Editing a nanobody against a Rhodobacterales RNA 2',3'-cyclic phosphodiesterase

The surface this nanobody covers is a patch of strands and an adjoining, mostly hydrophobic loop on an RNA 2',3'-cyclic phosphodiesterase from Rhodobacterales. All structures and binding verdicts here are computed, and none is measured.

Target sequence: MRAFLAIPVPEQALPGLTALQTPLKAGRPADTFHLTLAFLGDLSTRQLDDLHAELETVAVRPFDLHLAGLDTFGGTDPTVLYIRAAGDGLQDLHKAIRRAIRNAGIDLPHSRFIPHVTLARFNRLTSEDATRLGRYLEAHGDAALFPFRVDGFALFRSDLHREGARHELLASYP

Starting nanobody: QVQLQESGGGLVQAGGSLRLSCAASGSGSNFNFMGWYRQAPGKQREFVAISNKDEAQYAGSVKGRFTISRDNAKNTVYLQMNSLEPEDTAVYYCNVYRGLDQYWGQGTQVTVSA

Predicted complex (target, then binder):
């Protein structure tokens, strides 16, 4: 079962994120919004049960999550458009989650934590779409959305489809 | 470096009004958001109100009683606090954002007596 941990975006933040997607005339807009805390890969039922038990012990201190500044992954051939994220307590939450994963016996590779919310994905931009993305970033790159309170996180199942990933909520914490 | 100067706190009787102000100065003073948080003794800091250039958001406990406003030319945010209750007693902090950079004031005491 392919799984990941994320902060889901609350209903109140959806209009701002959706409004940022509307003028983008390239790529595939994200259907749902979240801030990924960890990709878990394929886990057995036993690993999921062990992880769930460890995650229930994670204390989440509420903090405000701020979304500001658009950027891309993929360098000269962009693959993801995202908005940057920050919050007082976000790094501590990420560390606590990484500890819970290790305590459940799951060994993940080290990776840099770049907090973000994905707005769109791209699969080989045409020159026309690259121009559209460039104009979009000139117009909207400094966007800043109202912050929202984070008081928890969730475990999701991820299913890959041709049309993109589908996510199923498995558990919320606390 | 951004500097915040808060004013307008004080002692007021329940049902009274106060107006807080916070002037922001320093390099790059074009802020996306300006707002207010508060902290009562022994409690976590809590959100009160925040504004961008066009819109404002309020905590449920102050909605209808408090009004946030901005003077963008002066980089100043105000909080008009009406119908004050003893539960509004707290240190009120000015908070401003430029992108993901945030800045805090030193706080101003508001005390609402019964």
């Amino acid at each position: 079962m392919r799984a990941f941990l994320a902060i889901p975006v609350p209903e109140q933040a959806l209009p701002g994120l959706t409004a940022l997607q509307t003028p983008l005339k390239a790529g595939r807009p994200a259907d749902t919004f979240h801030l990924t805390l960890a990709f878990l890969g394929d886990l057995s039922t036993r690993q999921l049960d062990d992880l769930h038990a460890e995650l229930e012990t994670v204390a989440v201190r509420p903090f405000d999550l701020h979304l500001a500044g658009l950027d891309t992954f993929g360098g000269t051939d962009p693959t993801v458009l995202y908005i940057r994220a920050a919050g007082d307590g976000l790094q501590d939450l990420h560390k606590a989650i990484r500890r819970a994963i290790r305590n459940a016996g799951i060994d993940l590779p080290h990776s840099r934590f770049i907090p973000h919310v994905t707005l769109a994905r791209f699969n080989r931009l045409t020159s026309e779409d690259a121009t559209r993305l460039g104009r979009y970033l000139e117009a909207h790159g400094d966007a800043a959305l109202f912050p929202f309170r984070v008081d928890g996180f969730a475990l999701f199942r991820s299913d890959l489809h041709r049309e993109g990933a589908r996510h199923e909520l498995l558990a919320s914490y606390p | 470096q951004v500097q915040l100067q808060e004013s307008g706190g004080g002692l007021v009787q329940a049902g009274g009004s106060l107006r807080l102000s916070c002037a922001a100065s320093g390099s790059g003073s074009n802020f996306n958001f300006m707002g207010w948080y508060r902290q009562a003794p022994g409690k976590q800091r809590e959100f009160v109100a925040i504004s961008n250039k066009d819109e404002a958001q309020y905590a449920g406990s102050v909605k209808g009683r408090f009004t946030i406003s901005r003077d963008n030319a002066k980089n100043t945010v105000y909080l008009q606090m009406n119908s004050l209750e003893p539960e509004d007693t707290a240190v009120y902090y000015c908070n401003v954002y430029r992108g993901l950079d945030q800045y805090w004031g030193q706080g101003t005491q508001v005390t609402v007596s019964a």

Numbering runs sequentially along each chain, without an antibody scheme. On the target's loop, the binder's N32 and F33 (CDR1) meet A144, with F33 also reaching L145 and F146. The binder's I50, N52, E55 and Q57 (CDR2) gather around target F146, and I50 also touches P147. On the strands, the binder's framework Y37 hydrogen-bonds to D64, while its CDR3 places Y97 against H66 and L100 against H66, L67, A68, R84, A85 and A86.

Each variant is built on, and compared with, the best design so far, which I call the baseline.

1. Following F33E/S51L, the target is predicted to be bound less well than by the baseline. The binder's F33 lies against target A144, L145 and F146, while its S51 only grazes F146. The variant has no reliable pose. A charged glutamate is a poor chemical match for that greasy loop, but the bulkier leucine arrives with it, so neither edit can be blamed alone.

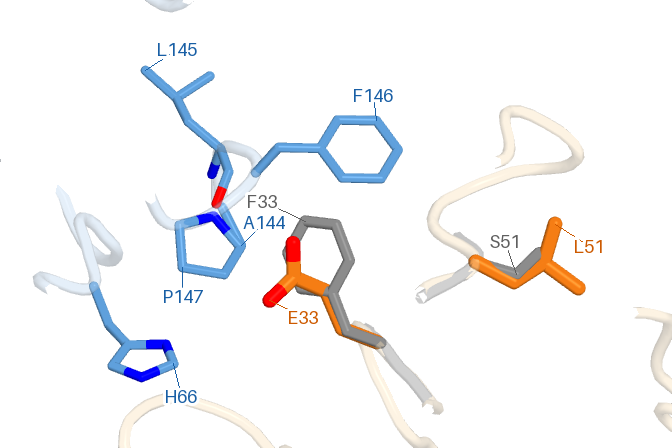
F33E/S51L laid onto the earlier pose near target A144, L145 and F146, with old side chains gray, new ones orange and target residues blue. Only one of the repeated predictions is pictured each time, with dashes for its possible hydrogen bonds; the text follows the consensus of the predictions, so the two can differ.

2. Scoring of F33Y against the target places it below the baseline in predicted binding. Tyrosine keeps the ring that meets target A144, L145 and F146 and adds only a hydroxyl, yet the model cannot place the binder with confidence. Perhaps that polar tip has no room or no partner there.

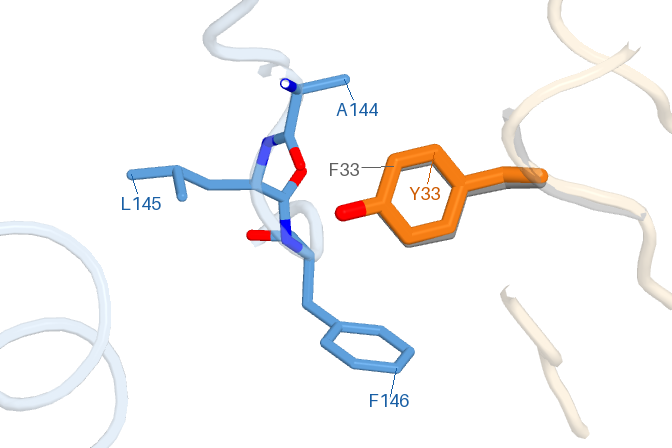
F33Y laid onto the earlier pose, with target A144, L145 and F146.

3. Predicted binding after N52Y deteriorates. The binder's N52 is one of several CDR2 side chains around target F146. A second aromatic ring might seem a natural partner for it, but no trustworthy pose emerges, which suggests that tyrosine crowds an already occupied spot.

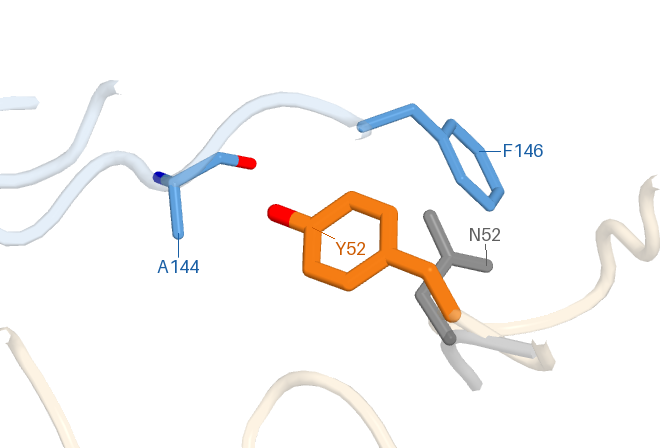
N52Y laid onto the earlier pose, with target A144 and F146.

4. Here's the takeaway for N52T/L100M: modelled binding gets worse. This changes both the asparagine on target F146 and the leucine spread over the strands, and the binder's placement becomes uncertain. Threonine branches close to the backbone, and methionine is longer and floppier than leucine. Either could spoil the fit.

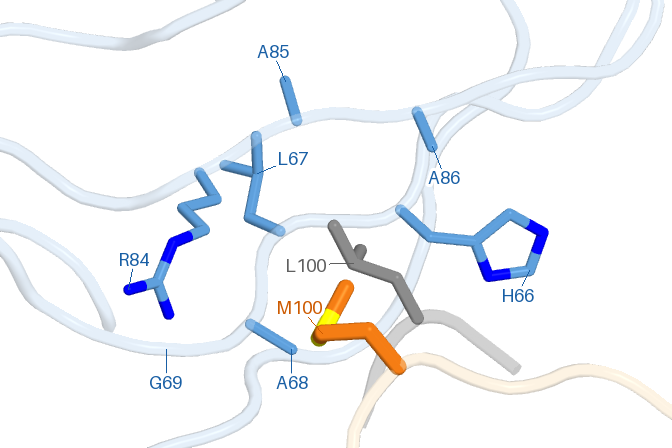
L100M laid onto the earlier pose, with target H66 to G69 and R84 to A86.

5. With F33I, the target is expected to be bound more weakly than by the baseline. Isoleucine is hydrophobic too, but it lacks the flat ring that spans target A144 to F146, and no dependable pose results. I infer that shape matters here as well as greasiness.

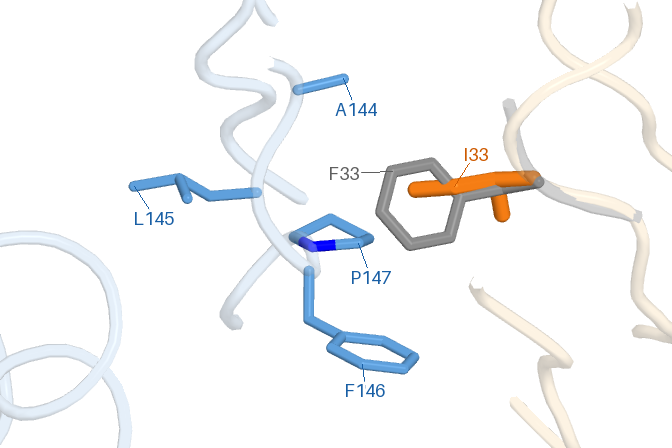
F33I laid onto the earlier pose, with target A144 to P147.

6. N32T/L100I falls below the baseline in predicted binding. The binder's N32 rests on target A144, and its L100 covers both contacted strands. Both replacements branch next to the backbone, which can restrict a loop's shape. The pose is too uncertain to show new contacts, and the two effects cannot be separated.

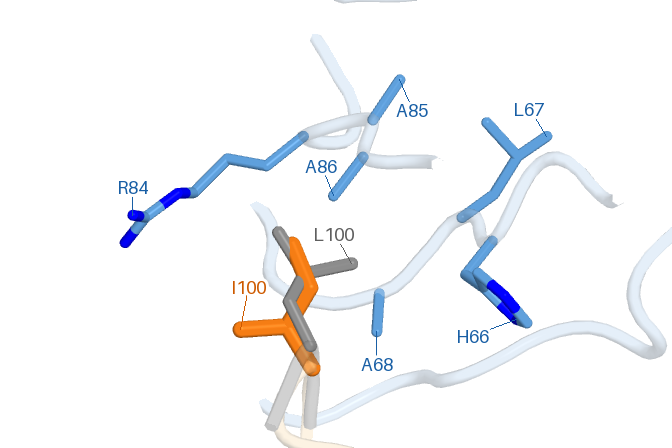
L100I, with target H66 to A68 and R84 to A86.

7. Computed binding after Y97L/Q102K improves. In CDR3, leucine gives up the tyrosine's hydrogen bond to target H66 but still lies against that residue. At binder position 102, a glutamine that just brushed H66 becomes a lysine that leans on it and forms a salt bridge with target D88. The hydrogen bond appears dispensable, although neither edit can claim the gain alone. Both carry forward into the new baseline.

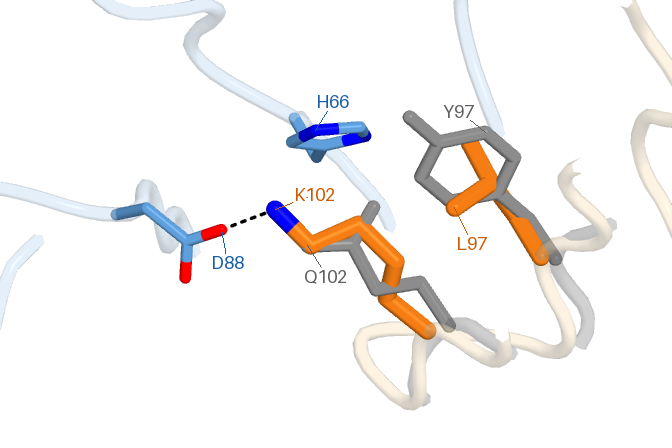
Y97L/Q102K, with target H66 and D88.

8. The takeaway for F33Y on this baseline is that predicted binding deteriorates sharply. The phenylalanine's contacts with target A144, L145 and F146 give way to an unreliable pose. The revised CDR3 apparently cannot make up for a hydroxyl at the loop.

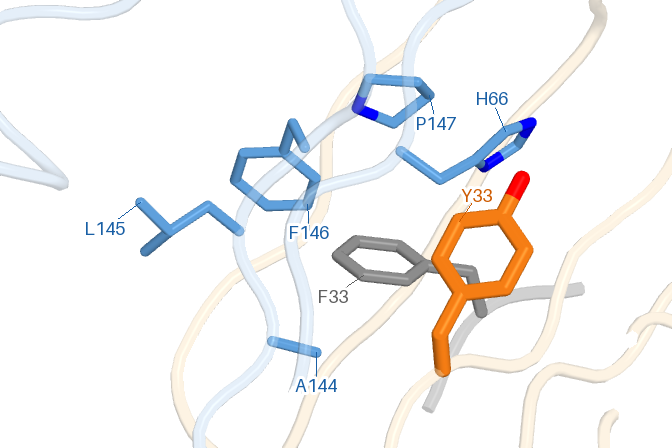
F33Y, with target H66 and A144 to P147.

9. Following S29L, the target is predicted to be bound better than by the baseline. Neither serine nor leucine at this CDR1 position makes steady contact with the target, so contacts don't explain the gain. An effect on the shape of CDR1 is possible, but that is a guess. L29 joins the baseline.

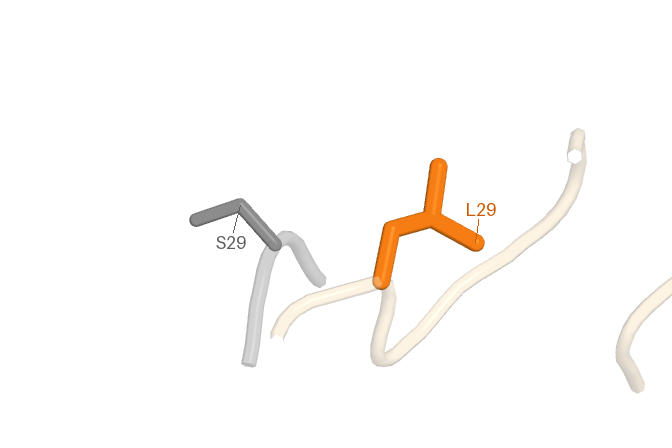
S29L, with no target residue close enough to be drawn.

10. Scoring of K102S puts its predicted binding above the baseline. The salt bridge to target D88 disappears, and serine only skims H66. Meanwhile the binder's L100 picks up a contact with target L67 that the current baseline lacks. A small side chain may let CDR3 settle better onto the strands, which could be worth more than an exposed charge pair. S102 is kept.

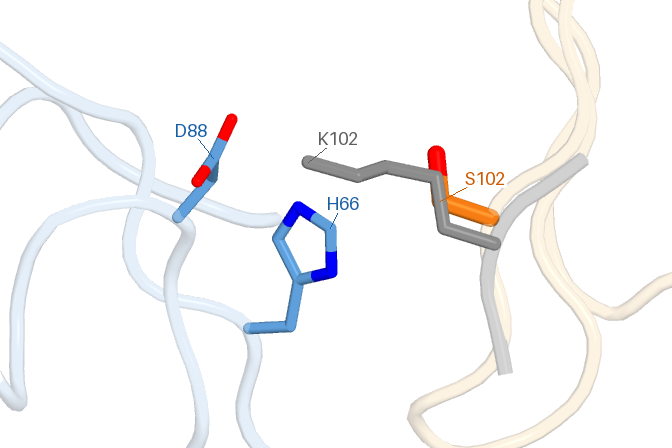
K102S, with target H66 and D88.

11. Modelled binding after L100I drops steeply. Isoleucine keeps target A68, R84 and A86 and makes a backbone hydrogen bond to H66, but it loses the leucine's close packing with H66, L67 and A85. The two side chains have the same atoms, so the branch position is the likely cause. The added hydrogen bond does not compensate.

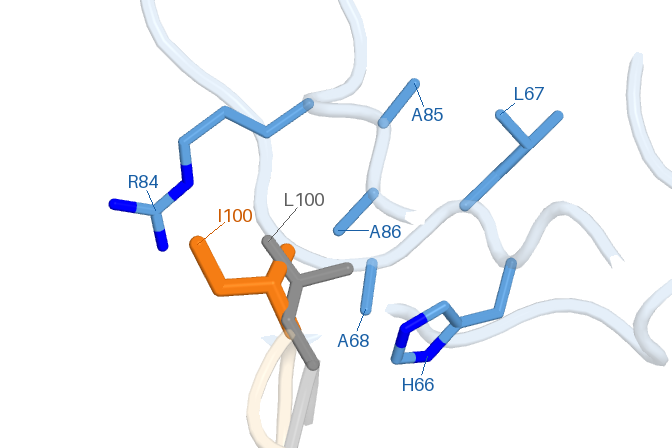
L100I, with target H66 to A68 and R84 to A86.

12. For N52E, the takeaway is a large fall in predicted binding. The neutral asparagine against target F146 becomes a longer, negative side chain near the binder's own E55, and no convincing pose remains. Together with the tyrosine result, this suggests a snug site with little room for extra length, and the charge may add to the trouble.

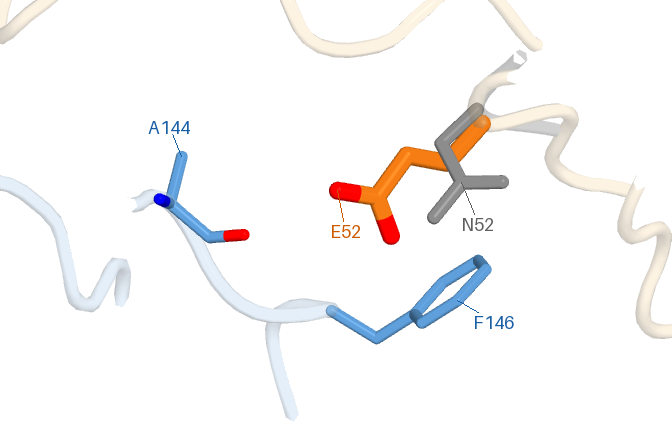
N52E laid onto the earlier pose, with target A144 and F146.

13. With S51N, the target is expected to be bound far less well than by the baseline. The serine's faint touch on target F146 goes, and the binder's L100 loses target L67. These changes seem small for such a drop. Since leucine here was also part of a losing variant, a small residue may be needed to keep CDR2 in shape.

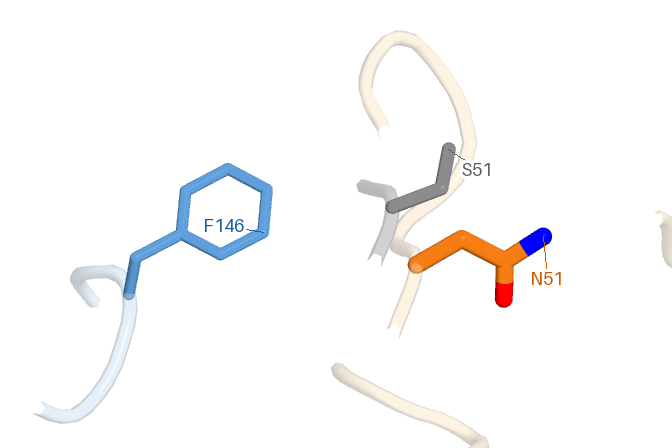
S51N, with target F146.

14. E55W lands far below the baseline in predicted binding. The binder's glutamate lies against target F146, presumably through its carbon stem, leaving the charge free to face water. With tryptophan, the model finds no secure placement. As at binder position 52, a large ring seems hard to fit around F146.

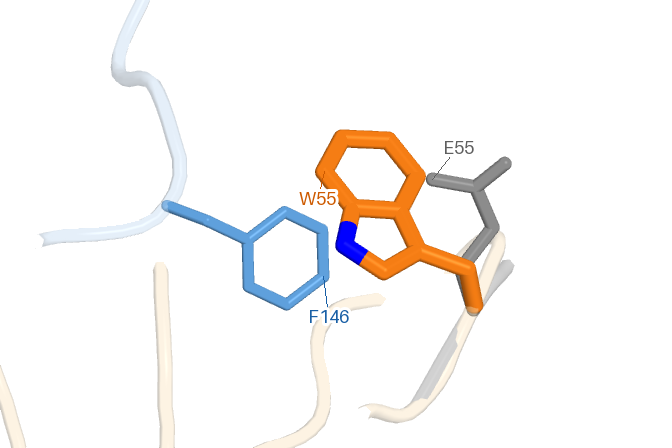
E55W laid onto the earlier pose, with target F146.

15. Predicted binding after F33Y, now alongside L29 and S102, deteriorates heavily. The ring's contacts with target A144, L145 and F146 are once more replaced by an uncertain pose. Tyrosine has lost on three different baselines, so the preference for phenylalanine probably belongs to the site itself.

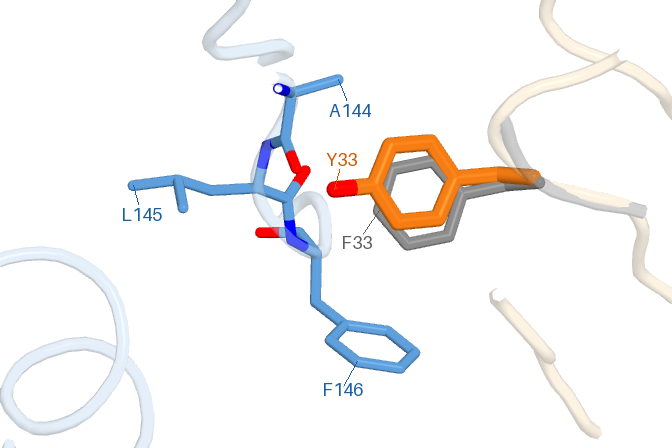
F33Y laid onto the earlier pose, with target A144, L145 and F146.

16. Here's the takeaway for L97F: computed binding weakens. In the current baseline, the binder's L97 sits against target P147. Phenylalanine trades that contact for H66, the residue the original tyrosine touched. An aromatic ring here seems to favor the strand, whereas leucine can help hold the loop.

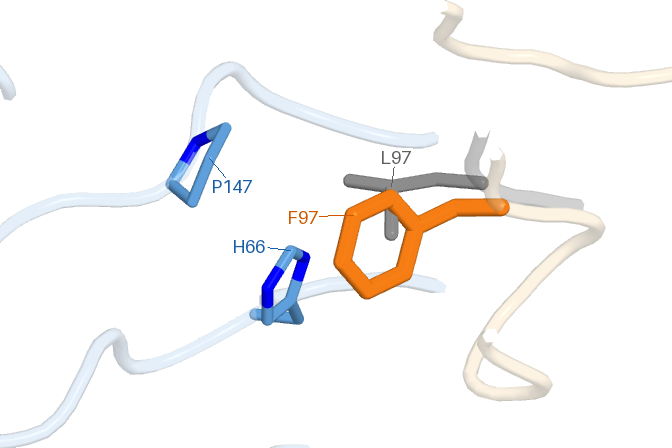
L97F, with target H66 and P147.

17. Following F33L/S102L, the target is predicted to be bound much more weakly than by the baseline. The binder's L33 keeps target A144 and F146 but misses L145. Its L102 now presses on target H66, while its L97 loses P147 and its L100 loses H66 and L67. Thinner coverage of the loop and crowding in CDR3 are both plausible, and this pair cannot tell them apart.

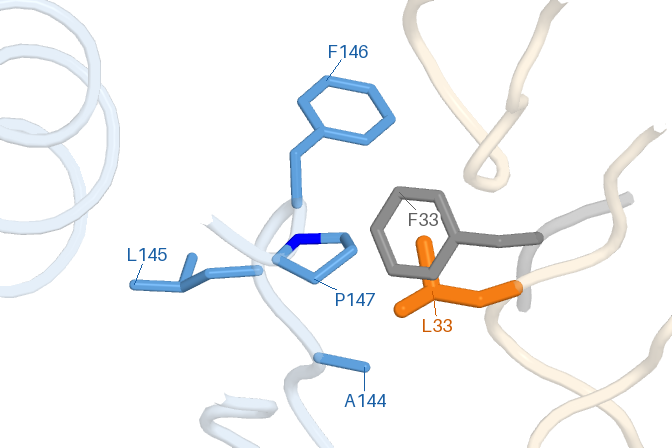
F33L, with target A144 to P147.

18. Scoring of I50V leaves it far below the baseline in predicted binding. The binder's isoleucine touches both F146 and P147 of the target. Valine is just one carbon shorter, yet the pose becomes unreliable, so that extra reach probably fills a space the interface depends on.

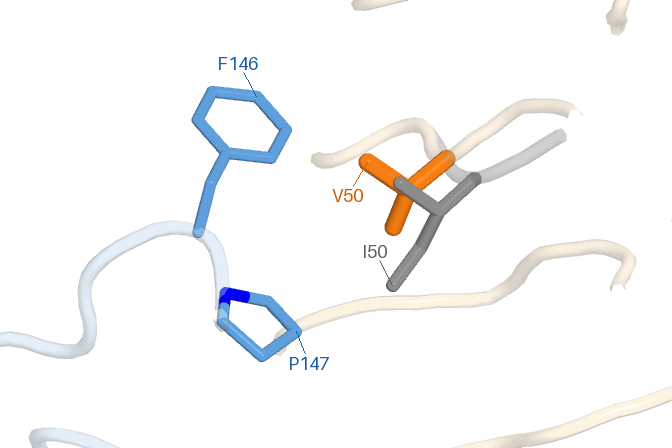
I50V laid onto the earlier pose, with target F146 and P147.

The best design overall is the one from variant 10, which differs from the start by S29L/Y97L/Q102S. It is predicted to bind far better than the starting nanobody, and its modelled interface is confident.

Final sequence: QVQLQESGGGLVQAGGSLRLSCAASGSGLNFNFMGWYRQAPGKQREFVAISNKDEAQYAGSVKGRFTISRDNAKNTVYLQMNSLEPEDTAVYYCNVLRGLDSYWGQGTQVTVSA

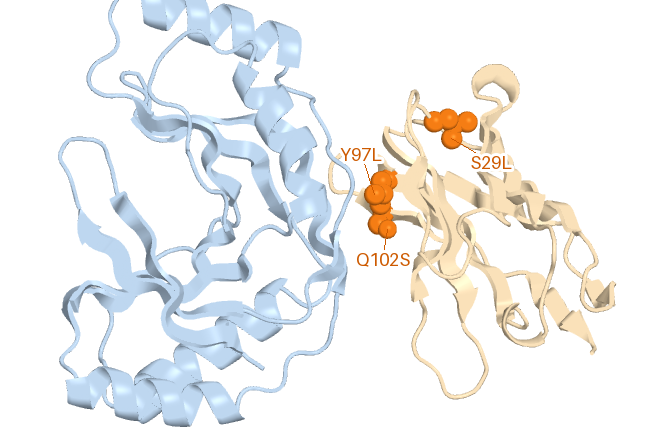
The whole final complex, with the target pale blue, the binder pale orange and the side chains that differ from the start as orange spheres.

So what does this target want? On its A144 to P147 loop, the predictions favor closely fitted hydrophobic contact: phenylalanine at binder position 33, isoleucine at 50 and leucine at 97. Around target F146, they favor keeping the binder's small S51, compact N52 and flexible E55. On the strands, they favor leucine at binder position 100, spanning target H66 to A68 and R84 to A86, with a small serine at 102. L29 helps for reasons the contacts don't reveal. The binder's N32, Y37 and Q57 also touch the target, but none was edited alone, so their importance is untested.

The predictions argue against large rings at binder positions 52 and 55, glutamate at 52, and seemingly mild swaps such as F33Y, I50V and L100I. They also warn against chasing a hydrogen bond or salt bridge at the expense of the packing around L100.